Student: The target is a DUF721 domain-containing protein: MAKRKPHAASIRNQNTATVKDVIDAMLKSYNLSKKFDQTTLLATWNKIMGKAIANRTSKLEVRNNILIVTLNSAPLKHELNQSRYKVLELLEKEFGKPVVKDVLFV

The starting minibinder is: MSDKELIEEMAKKLKAEGKIRLGELMEKLAENFDKLSEFDREFGIAYVPMHEKGIPPKHAEKRLEKIVEKVENQ

Predicted complex (target, then binder):
């Protein structure tokens, strides 16, 4: 009687599940790090942008990796939207990496 | 510190940075502060933190020239 060998599909499924588990863990770690950085951004907005802009900020949130900043000054809102790219550069410089994919001043 | 005083301090800083025309325009903005519309006052105030963060308003000199001309011709 020949001994039963594991199916090649069974071995491949075990290796696939192992690779999937590593990839899933890396994605989870990346997502947690990103959420931490975005929480830090919200907590340090005053320090990053200064008191004058922070005092005119009525709401601050991240949605779909977009920083949404509600301002109670129409000219500040207008000017910061005109310079959104430079604001993103400032945020990236402060964190050493991209933290959000875009910023909107509403 | 008052909003007018913030603009005055920025004017001095701009002149010290060698940006003489822009500093003169900011100085005139402060001198005419009480005659400015709310929108024009808020522009002058917004300039300060944006300059300090290295992201000054686009075309600020031209915009300030128009604001100052408007109030000085009243």
């Amino acid at each position: 009687m020949a001994k039963r060998k594991p199916h090649a599909a069974s071995i491949r499924n075990q290796n696939t599940a192992t690779v999937k588990d590593v990839i899933d863990a890396m994605l989870k770690s990346y997502n947690l790090s990103k959420k931490f950085d975005q929480t830090t951004l919200l907590a340090t907005w005053n320090k990053i942008m200064g008191k004058a802009i922070a005092n005119r900020t009525s709401k601050l949130e991240v949605r779909n990796n977009i920083l949404i900043v509600t301002l109670n000054s129409a000219p500040l809102k207008h000017e910061l939207n005109q310079s959104r790219y430079k604001v993103l550069e400032l945020l990236e410089k402060e964190f050493g990496k991209p933290v959000v994919k875009d910023v909107l001043f509403v | 510190m008052s909003d007018k005083e913030l603009i005055e301090e920025m004017a001095k800083k701009l002149k010290a940075e060698g940006k003489i025309r822009l500093g003169e325009l900011m100085e005139k903005l402060a001198e005419n502060f009480d005659k400015l519309s709310e929108f024009d006052r808020e522009f002058g105030i917004a300039y300060v933190p944006m300059h300090e963060k290295g992201i000054p308003p686009k075309h600020a000199e031209k915009r300030l020239e128009k604001i100052v001309e408007k109030v000085e011709n009243q």

Tutor: Nothing here is measured in a lab; structures and outcomes alike are computed predictions.

Student: What happens to affinity when L6M is introduced into the binder?

Tutor: Predicted affinity holds about steady. Position 6 lies in the binder's first helix, where neither leucine nor methionine keeps in contact with the target. The starting design stays.

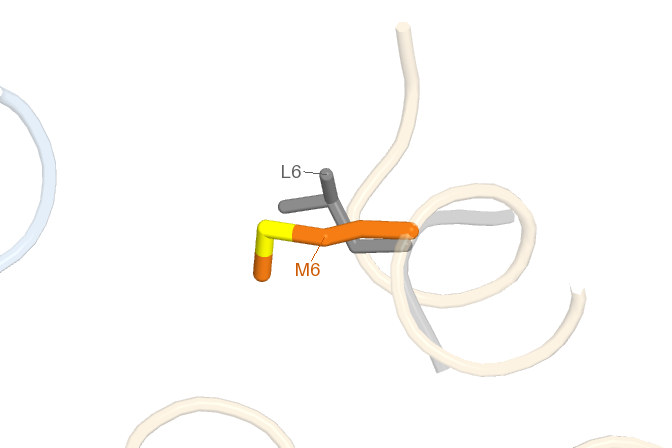
L6M is shown with the old side chain gray and the new one orange; target residues, blue in close-ups, are too distant to appear. The close-ups each come from a single predicted structure, whose polar contacts are dashed; the text goes by what most predictions agree on, which may be fewer bonds.

Student: Could E42S+R63T weaken the interaction?

Tutor: Yes, it is predicted to. Binder E42, in helix 3, forms a salt bridge with target R56, hydrogen-bonds to S73 and rests against P75. Binder R63, in helix 4, pairs with target E79. The variant cannot be placed reliably, but losing both charge pairs is a plausible cause.

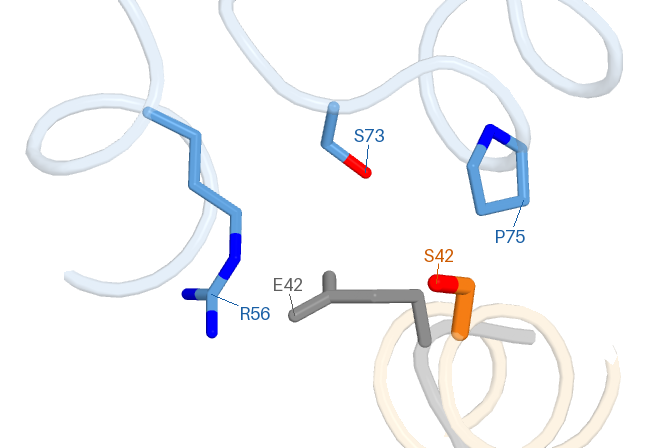
E42S is overlaid on the earlier pose beside target R56, S73 and P75.

Student: Does A46S+I55V tend to improve or spoil binding?

Tutor: It tends to spoil it in the predictions. Binder A46, in helix 3, touches target L76, and the binder's loop residue I55 leans on target K86. The new arrangement is uncertain; either a hydroxyl beside leucine or a shorter loop side chain could be responsible.

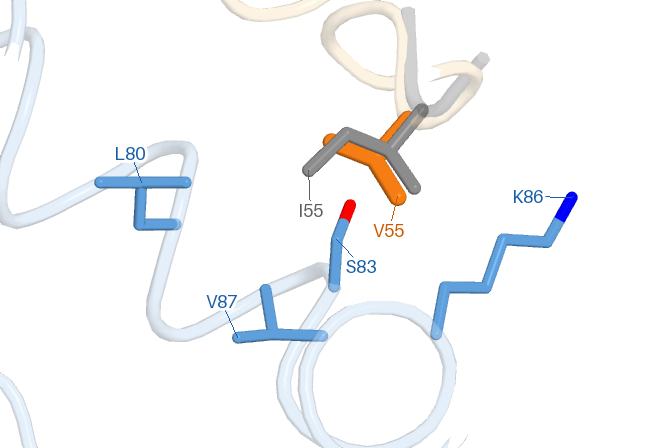
I55V is shown with target L80, S83, K86 and V87.

Student: Is the binder improved by M50R?

Tutor: It appears not; predicted binding worsens. Binder M50, in helix 3, lies against target L76, E79 and L80. Arginine could in principle pair with that glutamate, but no dependable pose emerges. The two leucines probably make a poor setting for a charge.

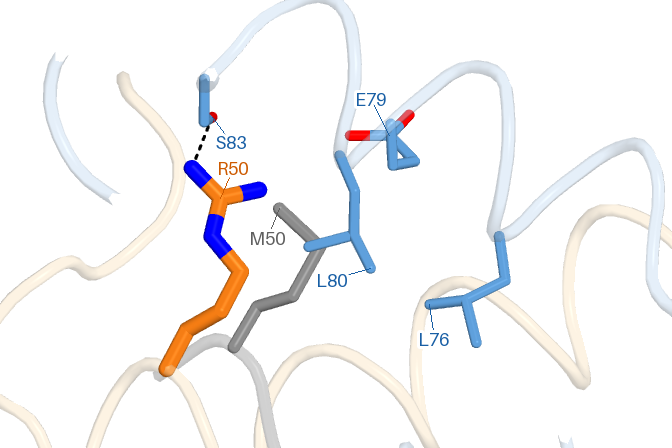
M50R is shown with target L76, E79, L80 and S83.

Student: Does binding rise after F43K+P57R?

Tutor: No, it is predicted to fall. Binder F43 in helix 3 and P57 in the loop both touch target E79. The variant's placement is unclear, but flexible positive side chains seem a poor exchange for these rings, even beside an acid.

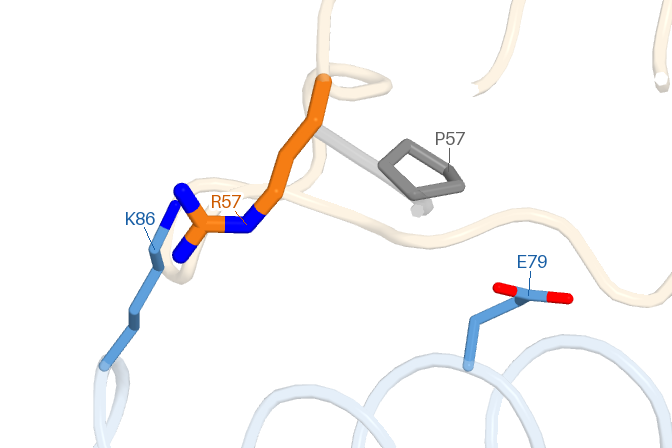
P57R is overlaid on the earlier pose beside target E79 and K86.

Student: Would E42Y make binding worse or better?

Tutor: Worse, by prediction, and its contacts are unresolved. Tyrosine cannot reproduce the salt bridge to target R56 and may fit poorly beside S73 and P75. This lone substitution suggests that the glutamate itself matters.

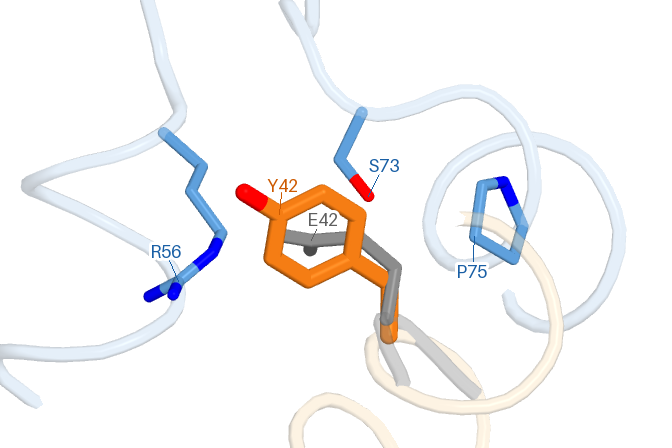
E42Y is overlaid on the earlier pose beside target R56, S73 and P75.

Student: What happens to affinity with I45F+K53L?

Tutor: Predicted affinity rises, making this the best design so far. Both positions are in helix 3. Binder I45 only grazes target R56, whereas F45 lies against A52 and R56. Binder L53 gives up lysine's hydrogen bond to the backbone of target I48 but still touches M49 and L90, hydrophobic partners that plausibly suit leucine. This trial cannot divide the credit, and both substitutions carry forward.

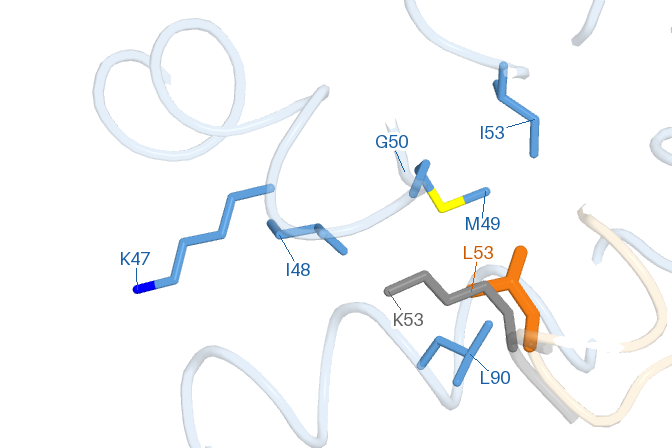
K53L is shown with target residues including I48, M49, I53 and L90.

Student: Could M50G weaken the interaction?

Tutor: Yes, a large loss is predicted. In the best design so far, binder M50 covers target E79 and L80. The variant has no clear docking position, and removing the side chain presumably leaves that surface unfilled. Glycine may also loosen the helix.

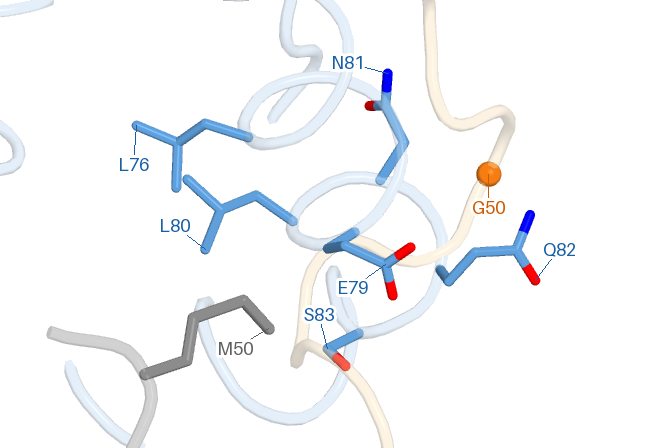
M50G is overlaid on the earlier pose near target L76, E79, L80 and S83.

Student: Does P49G tend to improve or spoil binding?

Tutor: It is predicted to improve it, and joins the best design so far. Binder P49, in helix 3, presses on target A52 and I53, which glycine only brushes. Its neighbors gain contacts: binder A46 with target P75, binder V48 with target A52, and binder L53 with target I53. Binder F43 leaves target E79. Removing proline's ring may relieve strain and let the helix settle closer.

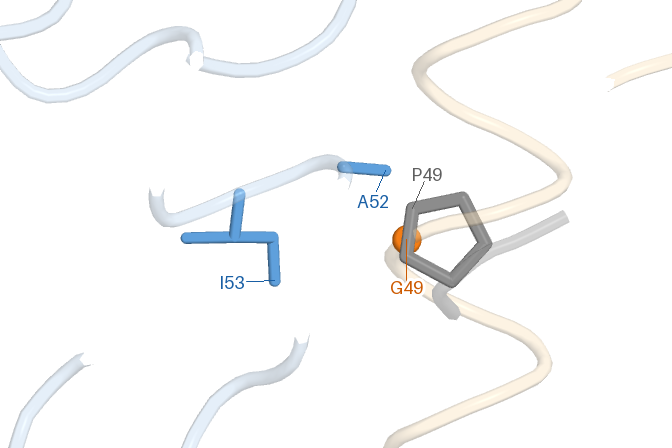
P49G is shown with target A52 and I53.

Student: Is the binder improved by G49Q+M50F?

Tutor: It appears not; predicted binding is far worse. Binder G49 sits close to target A52 and I53, and binder M50 meets target E79 and L80. Enlarging both could crowd the interface, though there is no trustworthy pose to confirm it.

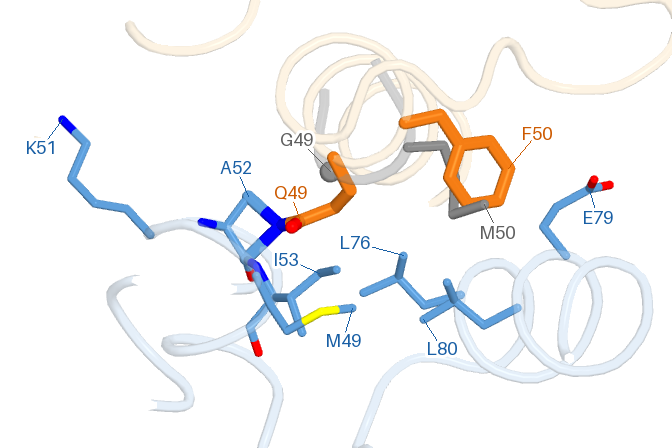
G49Q+M50F is shown with target residues including A52, I53, E79 and L80.

Student: Does binding rise after F45W+I55W?

Tutor: No, computed binding falls sharply. Binder F45 rests on target R56, and binder I55 on target S83 and K86. The tryptophans cannot be positioned with confidence; one or both may be too bulky.

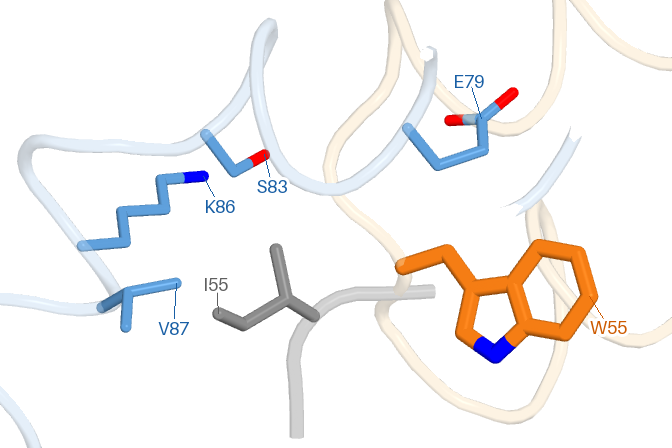
I55W is overlaid on the earlier pose beside target E79, S83, K86 and V87.

Student: Would F45H+G49E make binding worse or better?

Tutor: Far worse, by prediction. Binder H45 only skims target A52 and R56, while binder E49 presses on the target's nonpolar A52 and I53. Binder F39, F43 and M50 gain contacts, but binder A46 loses target P75, binder V48 loses target A52, and a salt bridge from binder D3 to target R56 disappears. A charge against nonpolar surface may displace the helix, though histidine could share the blame.

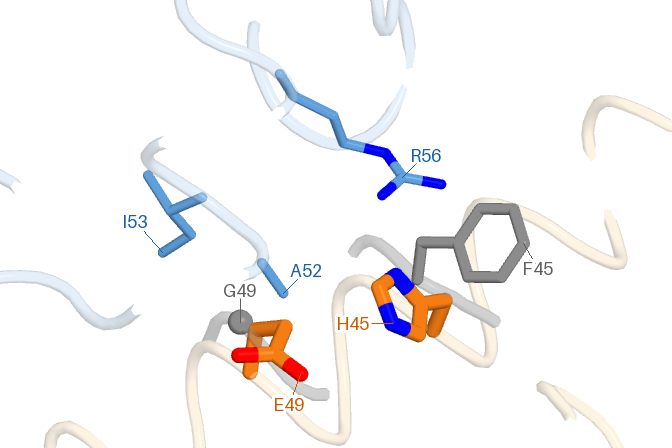
F45H+G49E is shown with target A52, I53 and R56.

Student: What happens to affinity with E42D+V48M?

Tutor: Predicted affinity falls. Binder D42 still touches target P75 but loses the bonds to R56 and S73, suggesting that aspartate has the charge without the reach. Binder M48, also in helix 3, loses valine's contact with target A52. New contacts from binder F43 and M50, to target P75 and L76 respectively, apparently do not compensate.

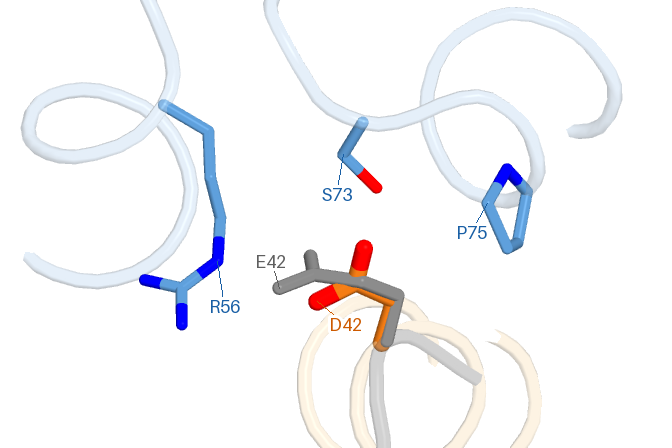
E42D is shown with target R56, S73 and P75.

Student: Could F39V+G49W weaken the interaction?

Tutor: Yes, it is expected to weaken it greatly. In helix 3, binder V39 scarcely reaches target P75, where phenylalanine rests. Binder W49 hydrogen-bonds to the backbone of target M49 and contacts target M49, I53, L76 and L80. Yet binder A46, V48 and L53 lose the contacts that come with P49G. A large side chain may find partners of its own while propping its neighbors away.

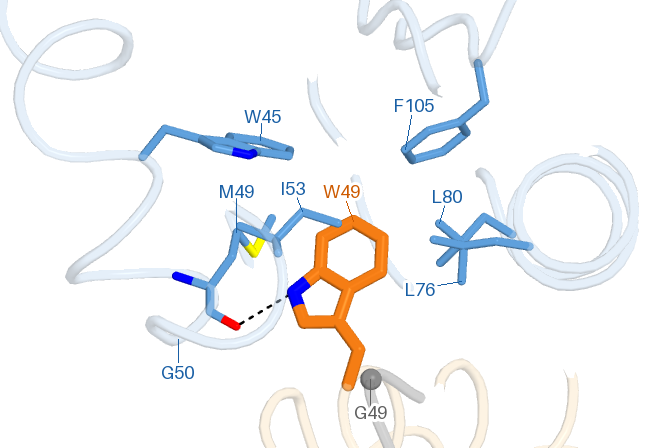
G49W is shown with target residues including M49, I53, L76 and L80.

Student: Does E42Y improve or spoil binding in the best design so far?

Tutor: It spoils predicted binding severely, with no reliable pose. Before the substitution, binder E42 still engages target R56, S73 and P75, so the gains elsewhere do not seem to make it dispensable.

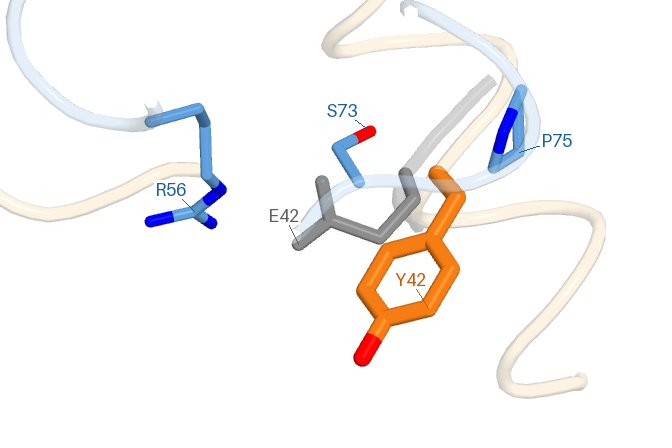
E42Y is shown with target R56, S73 and P75.

Student: Is the binder improved by A46L?

Tutor: It appears not; modelled binding worsens. Leucine keeps alanine's contacts with target P75 and L76 and adds E79. However, binder F39 loses target P75, and binder P57 and R63 both lose target E79, salt bridge included. The extra bulk seems to displace useful partners.

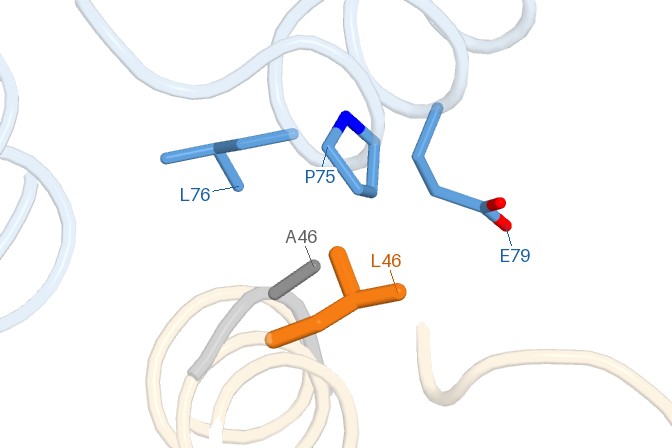
A46L is shown with target P75, L76 and E79.

Student: Does binding rise after E42L+L53K?

Tutor: No, it is predicted to fall steeply. Binder L42 cannot make glutamate's polar bonds to target R56 and S73, and binder K53 returns a charge to where leucine meets target M49, I53 and L90. Both could hurt, but the new contacts are uncertain.

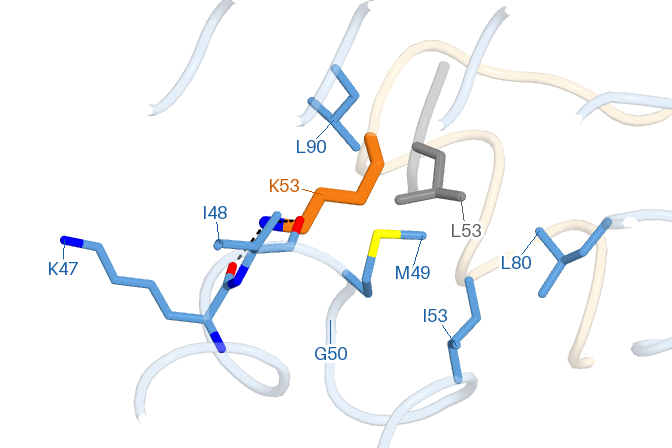
L53K is shown with target residues including I48, M49, I53 and L90.

Student: Would F45I make binding worse or better?

Tutor: Better, by prediction, so this becomes the best design so far. Binder F45 now contacts only target R56, while isoleucine reaches both A52 and R56. The same isoleucine hardly meets the target in the starting design, so its fit probably depends on the surrounding substitutions.

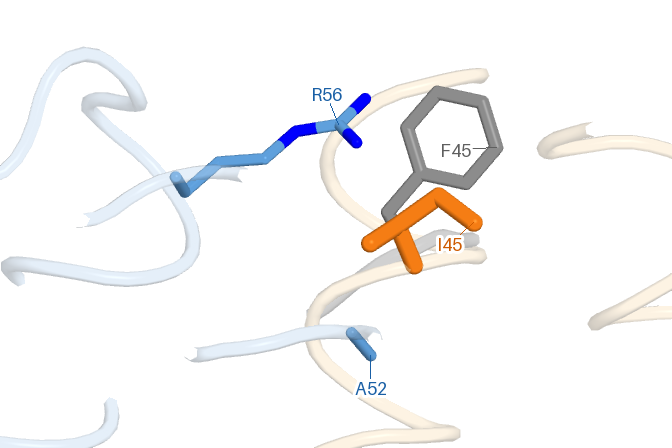
F45I is shown with target A52 and R56.

Student: What happens to affinity with E5K+V71I?

Tutor: Predicted affinity is about unchanged, and neither substitution is kept. Binder positions 5 and 71, in helices 1 and 4, make no lasting target contact before or after, which probably explains why even a charge reversal is tolerated.

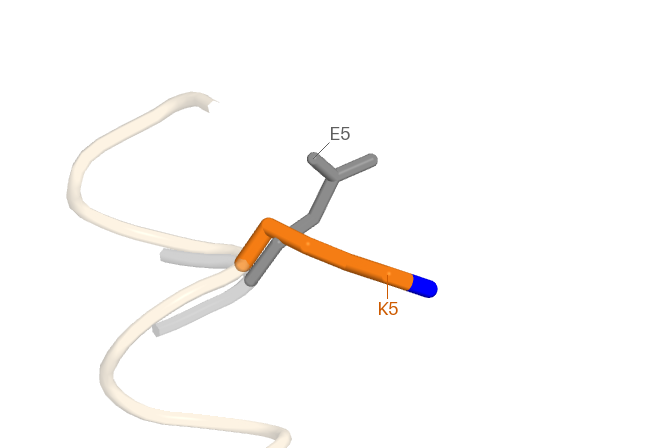
E5K is shown with no target residue near enough to draw.

Student: Which design is best overall?

Tutor: The starting design with P49G+K53L, whose predicted binding is far better and whose interface is confidently modelled: MSDKELIEEMAKKLKAEGKIRLGELMEKLAENFDKLSEFDREFGIAYVGMHELGIPPKHAEKRLEKIVEKVENQ

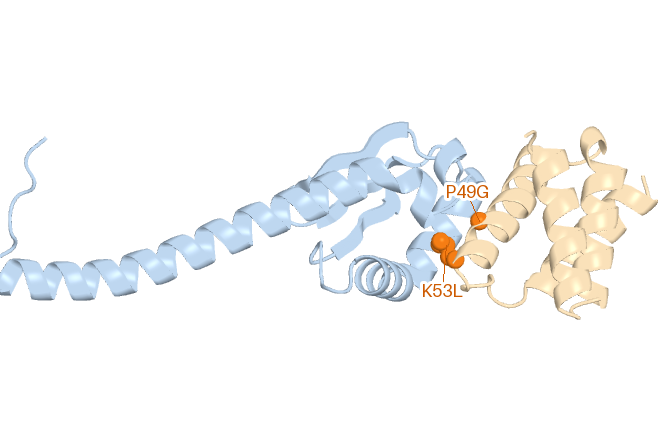
The final complex is shown with the target pale blue, the binder pale orange and side chains differing from the start as orange spheres.

Student: What does this target want from a binder?

Tutor: The predictions favor a closely seated helix 3. Binder position 42 favors glutamate, with the charge and length to reach target R56 and S73. Binder position 50 favors methionine against target E79 and L80. Leucine at binder position 53 suits the target's hydrophobic M49, I53 and L90, although it is never varied alone.

Small residues seem to permit that fit: alanine at binder position 46 and glycine at 49. Beside them, isoleucine is favored at 45, against target A52 and R56, and binder V48 also meets target A52. Around this core, binder F39, I55 and P57 rest on target P75, K86 and E79 respectively, while binder D3 and R63 form salt bridges with target R56 and E79.

The predictions argue against replacing binder E42, putting arginine or glycine at 50, or enlarging 46. Paired substitutions also caution, less directly, against bulk at 49 and tryptophan at 45 and 55. Judge each side chain by what its neighbors keep as well as by what it touches.